# Fitting a nanobody to the sheet face of CyaY

How do you grip the face of a beta sheet, where greasy, polar and charged side chains lie side by side? A binder has to cover the nonpolar surface while giving the polar groups something in exchange for the water they lose. That is the problem posed by our site on the iron donor protein CyaY, from Pseudomonadota.

Here is the target: MSDSAFESLADSLLAALEEGIGAHADAELQGGILTVDGHDGTWVVNKHAPTRQIWLSSPQSGARHYAFDAASSQWKDTRGGPDLLAHLSAELGVSLEWRPS

And here is the starting nanobody: QVQLVESGGGMVQPGGSLRLSCAASGFTFSDEMMSWVRRAPGKGPEWVSTIMPDGALPNYADSVKGRFTISRDNAKNTLYLQMNSLKPEDTALYYCAADDSREGKLHWGQGTQVTVSS

Predicted starting complex, target first:
């Protein structure tokens, strides 16, 4: 994956998360960093270009890293847990969806 | 080899303070998010706090927010947890954790014991 392809996918993901989460919680996207203020604390989701990953700091589960898998069109947990959308949906209690454009 | 060595635990009365340290080696400390995780007697692991590689965006579990402060010194490869207003519920074995973004592997130290009792 090229750097420009990663940036496009990551920016699309973060924008979709801000919109989908923002209907249910205070979400703000700025400078490639999405912050979500929920009942249980603050989630931080940011793109990390050096590793071509999405990084999550969760007030429930801590640090997670996600890499894009083109075959499944998912941001997969680098430790083999649920994909990013599934994980955030479960923690935030919302149904989140995203597709690469 | 990745090594994480926690220190600074001890016995303290409720309302007291402790500062935990974690010495890191065997990986590029300044490239990774770092976390504190604790395990109370008879319970599973509970996430406490996480900090970004550059020291930005510290995050805390609700149970410690406002009382605990995570920090890091990348020049010394050291992670810190300042614990204030300690409560008996904070009694636990505290671990420094690194989620290795490149290998997809979680590294833990041996832990340092914190005991809060009157």
């Amino acid at each position: 994956m090229s750097d420009s392809a990663f940036e496009s996918l990551a920016d699309s993901l973060l924008a979709a998360l801000e919109e989908g989460i923002g209907a249910h919680a205070d979400a703000e996207l700025q400078g490639g960093i999405l912050t979500v203020d929920g009942h249980d604390g603050t989630w931080v989701v940011n793109k990390h270009a050096p590793t071509r990953q999405i990084w999550l700091s969760s007030p429930q589960s801590g640090a997670r890293h996600y890499a894009f898998d083109a075959a499944s069109s998912q941001w997969k947990d680098t430790r083999g847990g649920p994909d990013l959308l599934a994980h955030l949906s479960a923690e935030l209690g919302v149904s989140l969806e995203w597709r690469p454009s | 080899q990745v090594q994480l060595v926690e220190s600074g635990g001890g016995m303290v009365q409720p309302g007291g303070s402790l500062r935990l340290s974690c010495a890191a080696s065997g990986f590029t400390f300044s490239d990774e998010m770092m976390s504190w995780v604790r395990r109370a007697p008879g319970k599973g692991p509970e996430w406490v706090s996480t900090i970004m590689p550059d020291g930005a965006l510290p995050n805390y579990a609700d149970s410690v927010k406002g009382r605990f402060t995570i920090s890091r010194d990348n020049a010394k490869n050291t992670l810190y947890l300042q614990m204030n207003s300690l409560k008996p519920e904070d009694t636990a074995l505290y671990y420094c954790a690194a989620d290795d973004s490149r290998e997809g592997k979680l590294h833990w130290g041996q832990g340092t014991q914190v005991t809060v009792s009157s």

Numbering runs sequentially along each chain, without an antibody scheme. Every structure you will meet, and every gain or loss, is a computational estimate rather than a measurement.

At the outset, the nanobody's CDR1 lies against target Trp55, Ala63 and His65. CDR2 reaches across to target Ile33, Thr42 and Ser57, while CDR3 meets target Gln53, His65 and the loop residue Arg79. Each design is built on the best design so far and compared with it.

## 1. T50W

We begin in CDR2 with T50W, and predicted affinity decreases sharply. Binder Thr50 only grazes target Ser57, Gly62 and Ala63. With tryptophan there, the calculation cannot place the nanobody reliably, so we have no new contacts to read. Plausibly the indole needs more room than this spot offers. We keep threonine.

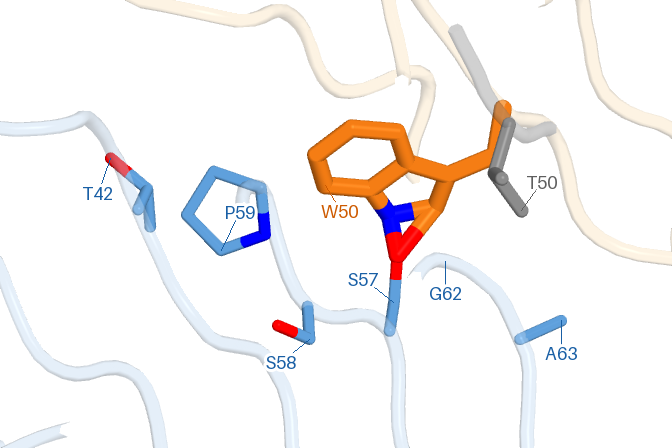
T50W near target Ser57, Gly62 and Ala63, with the old side chain in gray, the new one in orange and target residues in blue. Only one of the repeated predictions is pictured each time, with dashes for its possible hydrogen bonds; the discussion ignores those that don't recur across predictions.

## 2. M52F

The replacement M52F, also in CDR2, is favored by the calculation. Binder Met52 makes only glancing contact with target Asn46 and Trp55, whereas Phe52 rests against both, and against Val44 and Ser57 too. A flat, rigid ring probably covers these strands better than a flexible chain does. Although binder Trp47 loses its contact with target Ser61, this becomes the best design so far.

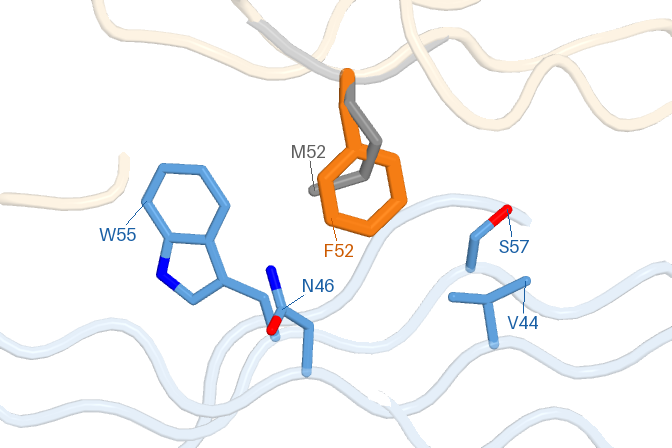
M52F with target Val44, Asn46, Trp55 and Ser57.

## 3. T50R, L57I and N59I

Combining T50R, L57I and N59I in CDR2 is predicted to be strongly deleterious. No dependable arrangement of the complex emerges, so consider what is being replaced. Binder Leu57 lies against target Ile33, and binder Asn59 hydrogen-bonds to target Ser57 and the backbone of Thr42. An isoleucine side chain cannot make such bonds, and arginine may crowd the space around position 50. We cannot apportion the blame, and none of the three is kept.

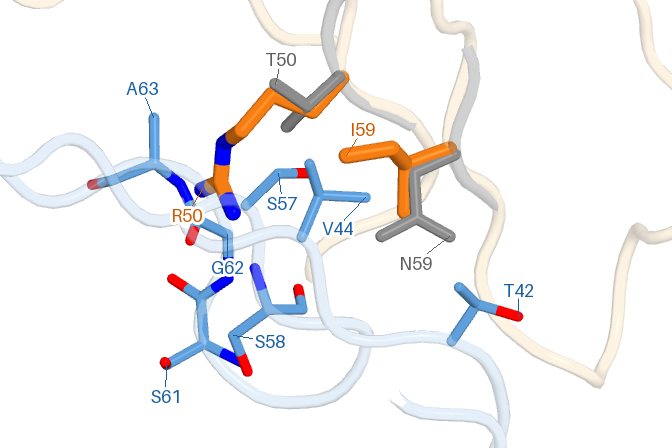
N59I and T50R laid onto the earlier design's pose, near target Thr42, Val44, Ser57 and Gly62.

## 4. L106Y

With L106Y in CDR3, the modelled interaction gets much weaker. Tyrosine leans on target Arg79 just as leucine does, so the local contact does not explain the drop. Elsewhere, binder Phe52 loses target Ser57 and binder Ser101 loses target Trp55, while binder Asp99 picks up target Ala63. The larger ring may be shifting the whole nanobody. Leucine stays.

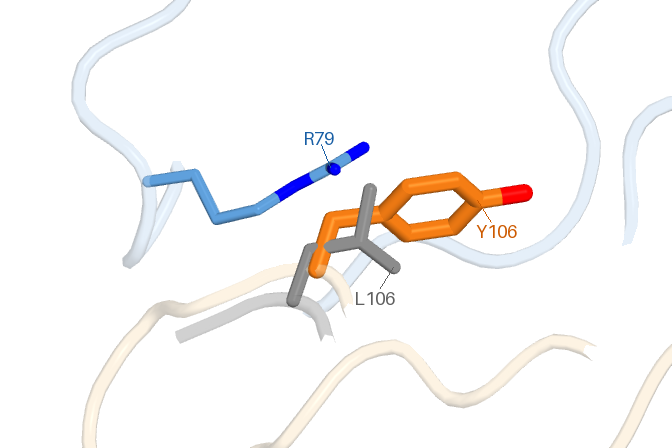
L106Y beside target Arg79.

## 5. D31S, T50I and G104H

A design with one replacement in each CDR, D31S, T50I and G104H, scores far below the best design so far. Binder position 31 skims target Trp55 either way. Binder Ile50 settles against target Ser57 and Gly62, and binder His104 against target Thr78, where the old residues hardly reach. Binder Trp47 also regains target Ser61.

So added contact need not mean a better prediction. These contacts do not reveal which replacement does the harm, and we drop them all.

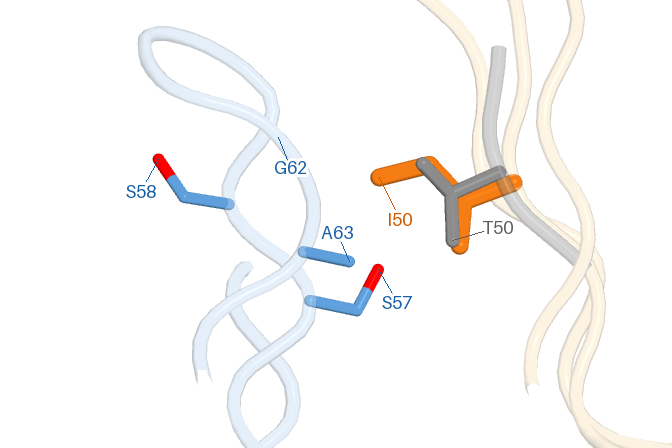
T50I with target Ser57, Ser58, Gly62 and Ala63.

## 6. M33I

The calculation strongly disfavors M33I in CDR1. Binder Met33 stretches across target Trp55, Ala63 and His65. Isoleucine keeps Trp55 and Ala63 but misses His65, and binder Phe52 also comes away from target Val44. Since both side chains are hydrophobic, the likely issue is shape: methionine is longer, unbranched and able to bend along the surface. We retain it.

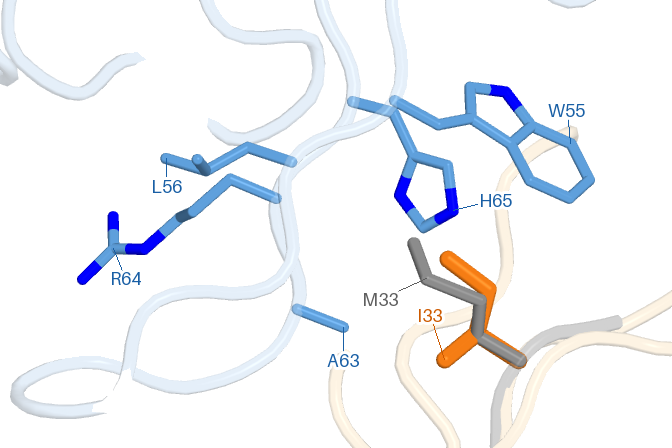
M33I among target Trp55, Ala63 and His65.

## 7. E103T

Next comes E103T in CDR3, and predicted affinity increases. Neither glutamate nor threonine makes a lasting contact with the target here, so the contacts offer no explanation. Removing a charge or altering the loop's preferred shape might matter, but that is conjecture. Thr103 joins Phe52 in the best design so far.

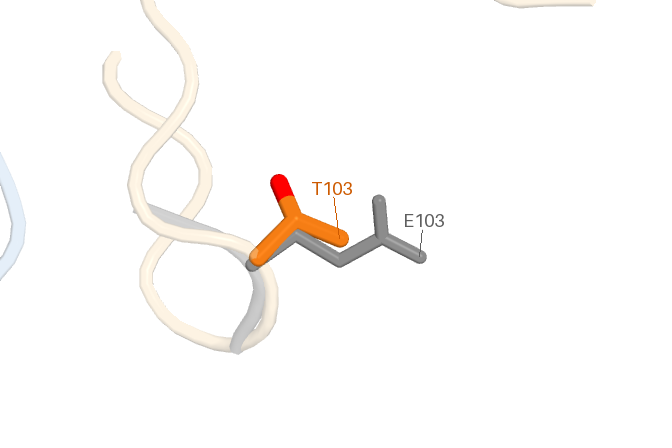
E103T, with no target residue close enough to be drawn.

## 8. P53D

Back in CDR2, P53D makes the modelled interaction weaker. Binder Pro53 sits against target Trp55. Aspartate preserves that contact and also reaches target His48, forming a hydrogen bond. That looks attractive, but a carboxylate pays to shed water, and removing proline loosens the backbone. In this sequence, those costs may outweigh the new bond. The design is set aside.

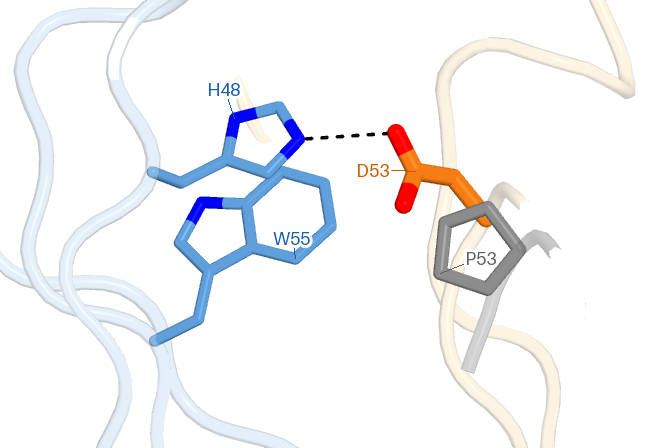
P53D beside target His48 and Trp55.

## 9. D99H

Predicted affinity decreases steeply with D99H in CDR3. In the best design so far, binder Asp99 forms a salt bridge with target Arg79 and a hydrogen bond with target His65. Histidine gives up both and touches target Ala63 instead. A mostly neutral ring is presumably a poor substitute for a negative charge facing arginine, and Asp99 remains.

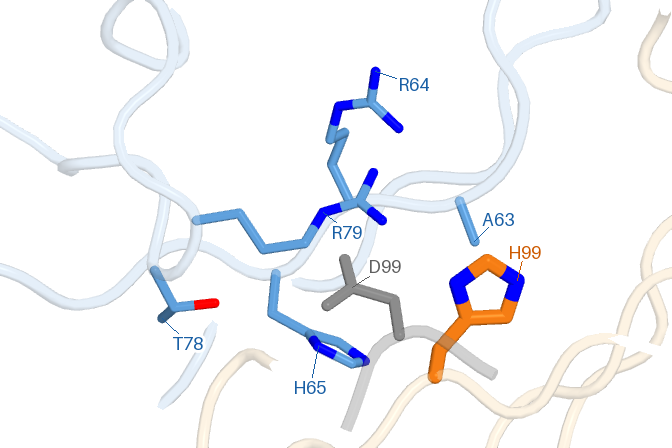
D99H with target Ala63, His65 and Arg79.

## 10. L106Q

The CDR3 replacement L106Q is predicted to be deleterious. Glutamine trades leucine's packing against target Arg79 for a hydrogen bond to it, and binder Asp99 stops packing against target His65. Water competes well for arginine's polar groups, so the new bond may not repay the lost packing in this setting. We continue with leucine.

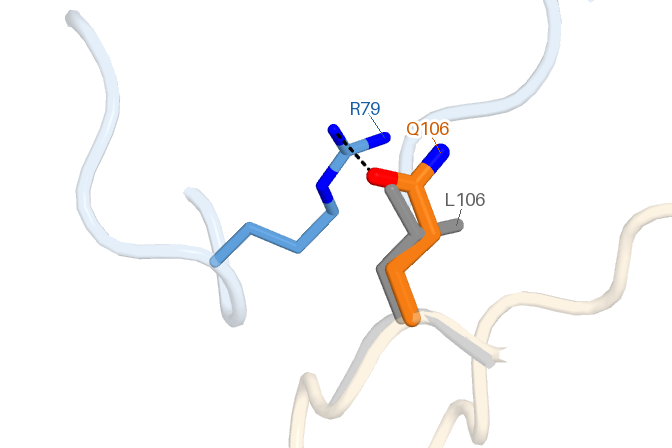
L106Q next to target Arg79.

## 11. D31F, P53D and L57P

Together, D31F in CDR1 and P53D and L57P in CDR2 are disfavored by the calculation. Binder Phe31 merely brushes target His48 and Trp55, while binder Asp53 again hydrogen-bonds to His48. Proline at binder position 57 meets target Val44, where leucine meets target Ile33.

The rest of CDR2 seems to adjust: its Ala56 takes over target Ile33, its Asp54 hydrogen-bonds to target Asn46, and its Thr50 closes on target Ser57. Nothing here clearly accounts for the decline, and the best design so far is unchanged.

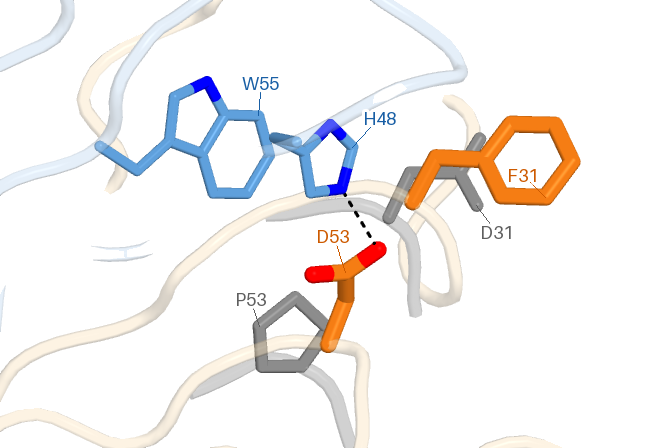
P53D and D31F with target His48 and Trp55.

## 12. F52M, P53W and L57P

Now we put F52M, P53W and L57P into CDR2, and the design scores far below the best design so far. Its position on the target is too uncertain to interpret. It gives up the Phe52 ring that covers target Val44, Asn46 and Trp55, adds bulk beside that tryptophan, and removes the leucine facing target Ile33. Design 2 suggests that returning to methionine contributes, but the effects cannot be separated here. Nothing carries forward.

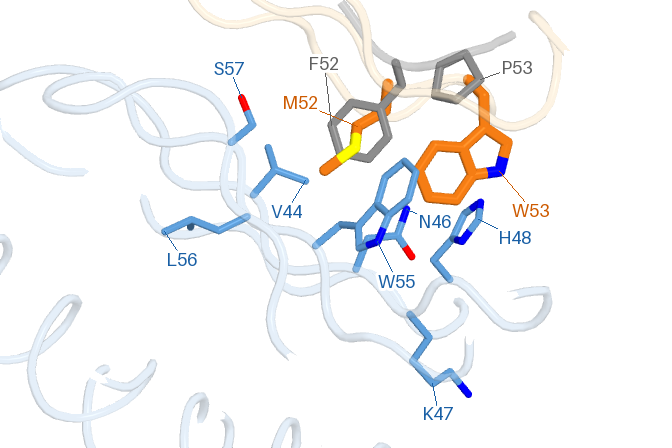
F52M and P53W near target Val44, Asn46, His48 and Trp55.

## 13. D31F

On its own, D31F in CDR1 decreases predicted affinity. Like aspartate, phenylalanine scarcely reaches target Trp55, and the only contact gained is between binder Trp47 and target Ser61. Perhaps we are exposing a hydrophobic ring at the rim of the interface, with little to bury it against. Asp31 stays.

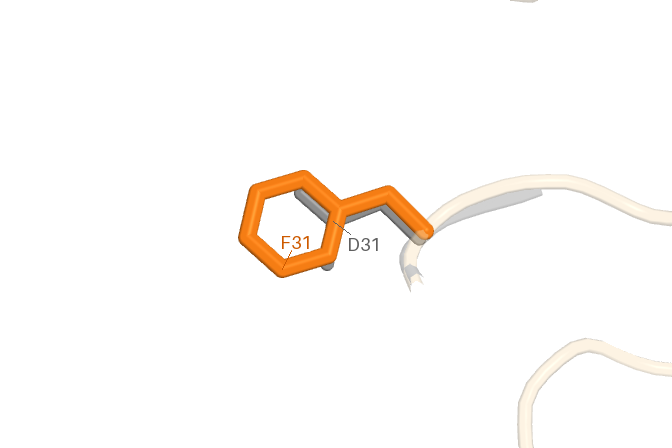
D31F, with no target residue near enough to be shown.

## 14. P53D, P58K and L106Q

When P53D and P58K in CDR2 are combined with L106Q in CDR3, the modelled interaction gets much stronger. Binder Asp53 hydrogen-bonds to target His48 and lies against target Trp55. Binder Gln106 now packs against target Arg79, as leucine does, and binder position 58 has no persistent target contact as either proline or lysine.

Around them, CDR2 gains contacts: its Thr50 with target Ser57, its Leu57 with target Asn46, and its Asn59 with target Val44. Binder Trp47 leaves target Gly62, and binder Asp99 loses packing against target His65 and Arg79 but keeps its salt bridge.

Recall that P53D and L106Q are each disfavored alone. Removing both prolines may let CDR2 settle differently on the sheet, but P58K is not tested alone, so the credit belongs to the combination. All three replacements enter the best design so far.

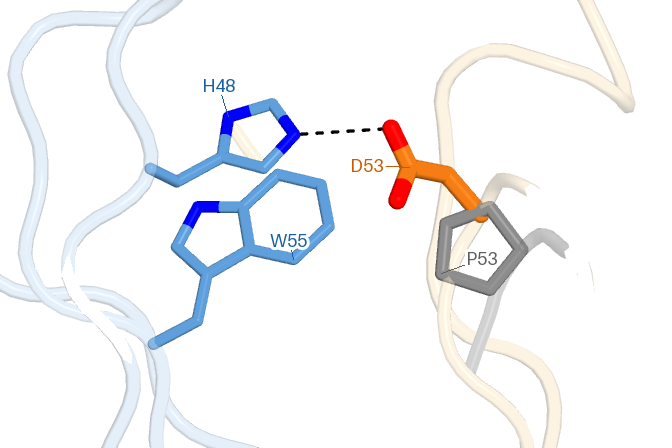
P53D with target His48 and Trp55.

## 15. N59S

Shortening a CDR2 side chain with N59S is predicted to be highly deleterious. Binder Asn59 hydrogen-bonds to target Ser57 and the Thr42 backbone, and nestles against those residues and Val44. Serine keeps only the bond to Ser57, probably because it is too short to span the strands. New contacts from binder Trp47 to target Gly62, and from binder Asp62 to the backbone of target Gly41, do not compensate. We keep asparagine.

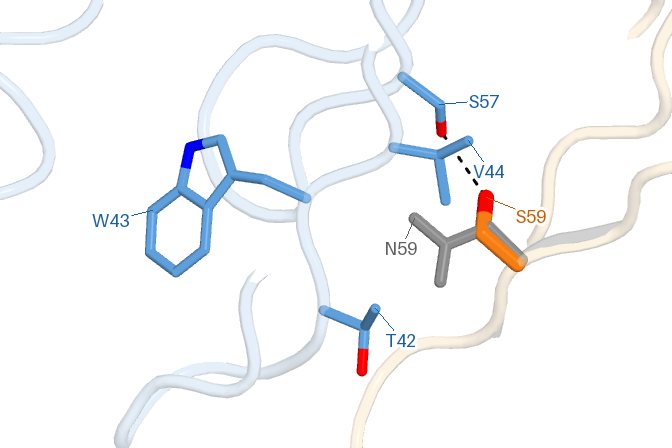
N59S near target Thr42, Val44 and Ser57.

## 16. D53P

Restoring a CDR2 proline with D53P is heavily disfavored by the calculation. Proline still touches target Trp55, but the hydrogen bond and packing with target His48 disappear, and binder Asn59 stops packing against target Ser57. Binder Trp47 and Asp62 gain the same contacts as in design 15.

This comparison isolates Asp53 and supports keeping it. Yet design 8 makes the same bond to His48 and scores below its proline counterpart, so the aspartate's value appears to depend on Lys58, Gln106 or both.

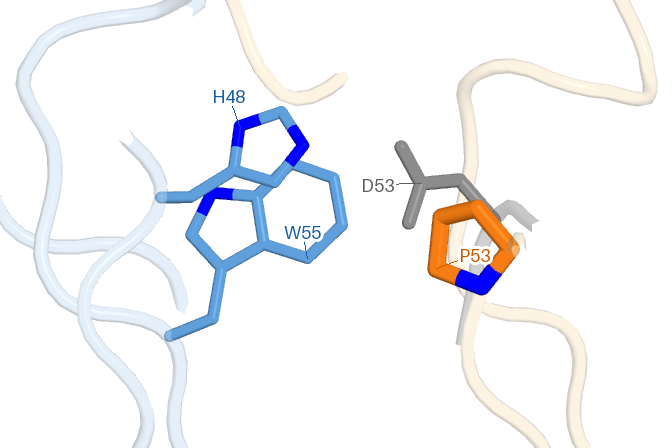
D53P beside target His48 and Trp55.

## What this target wants from a binder

The best design overall is design 14, which carries M52F, P53D, P58K, E103T and L106Q. It scores far above the start, and its interface is predicted with confidence.

Here is its sequence: QVQLVESGGGMVQPGGSLRLSCAASGFTFSDEMMSWVRRAPGKGPEWVSTIFDDGALKNYADSVKGRFTISRDNAKNTLYLQMNSLKPEDTALYYCAADDSRTGKQHWGQGTQVTVSS

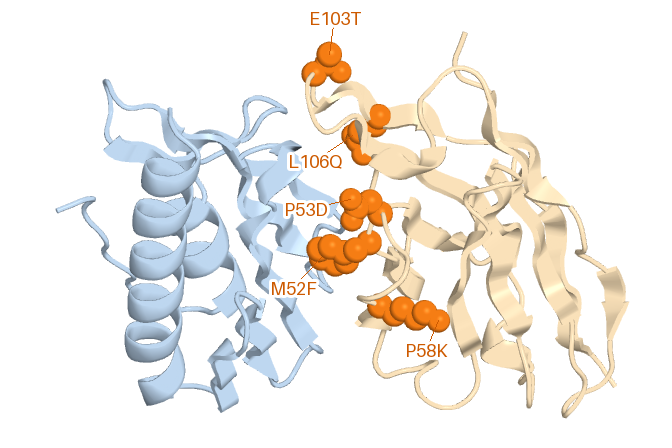
The whole final complex, with the target in pale blue, the binder in pale orange and the side chains that differ from the start as orange spheres.

The predictions favor well-shaped nonpolar cover around target Trp55. That means an aromatic ring at binder position 52, extending to target Val44 and Ser57, and a long, flexible methionine at binder position 33, reaching target Ala63 and His65. Binder Trp47, Leu57, Lys65 and Ser101 also contact the target, though none is varied alone.

Around that patch, the calculation prefers specific polar partners: binder Asn59 spanning target Thr42 and Ser57, and binder Asp99 facing target Arg79. Binder Asp53, opposite target His48, is favored only in the design that also has Lys58 and Gln106. Threonine is preferred to glutamate at binder position 103, for no reason the contacts reveal.

The predictions argue against extra bulk at binder position 50, phenylalanine at 31, tyrosine at 106, and shorter side chains at 33 or 59. Above all, they favor judging a new contact in the context of the whole sequence, because the same hydrogen bond can accompany a predicted loss in one design and a large predicted gain in another.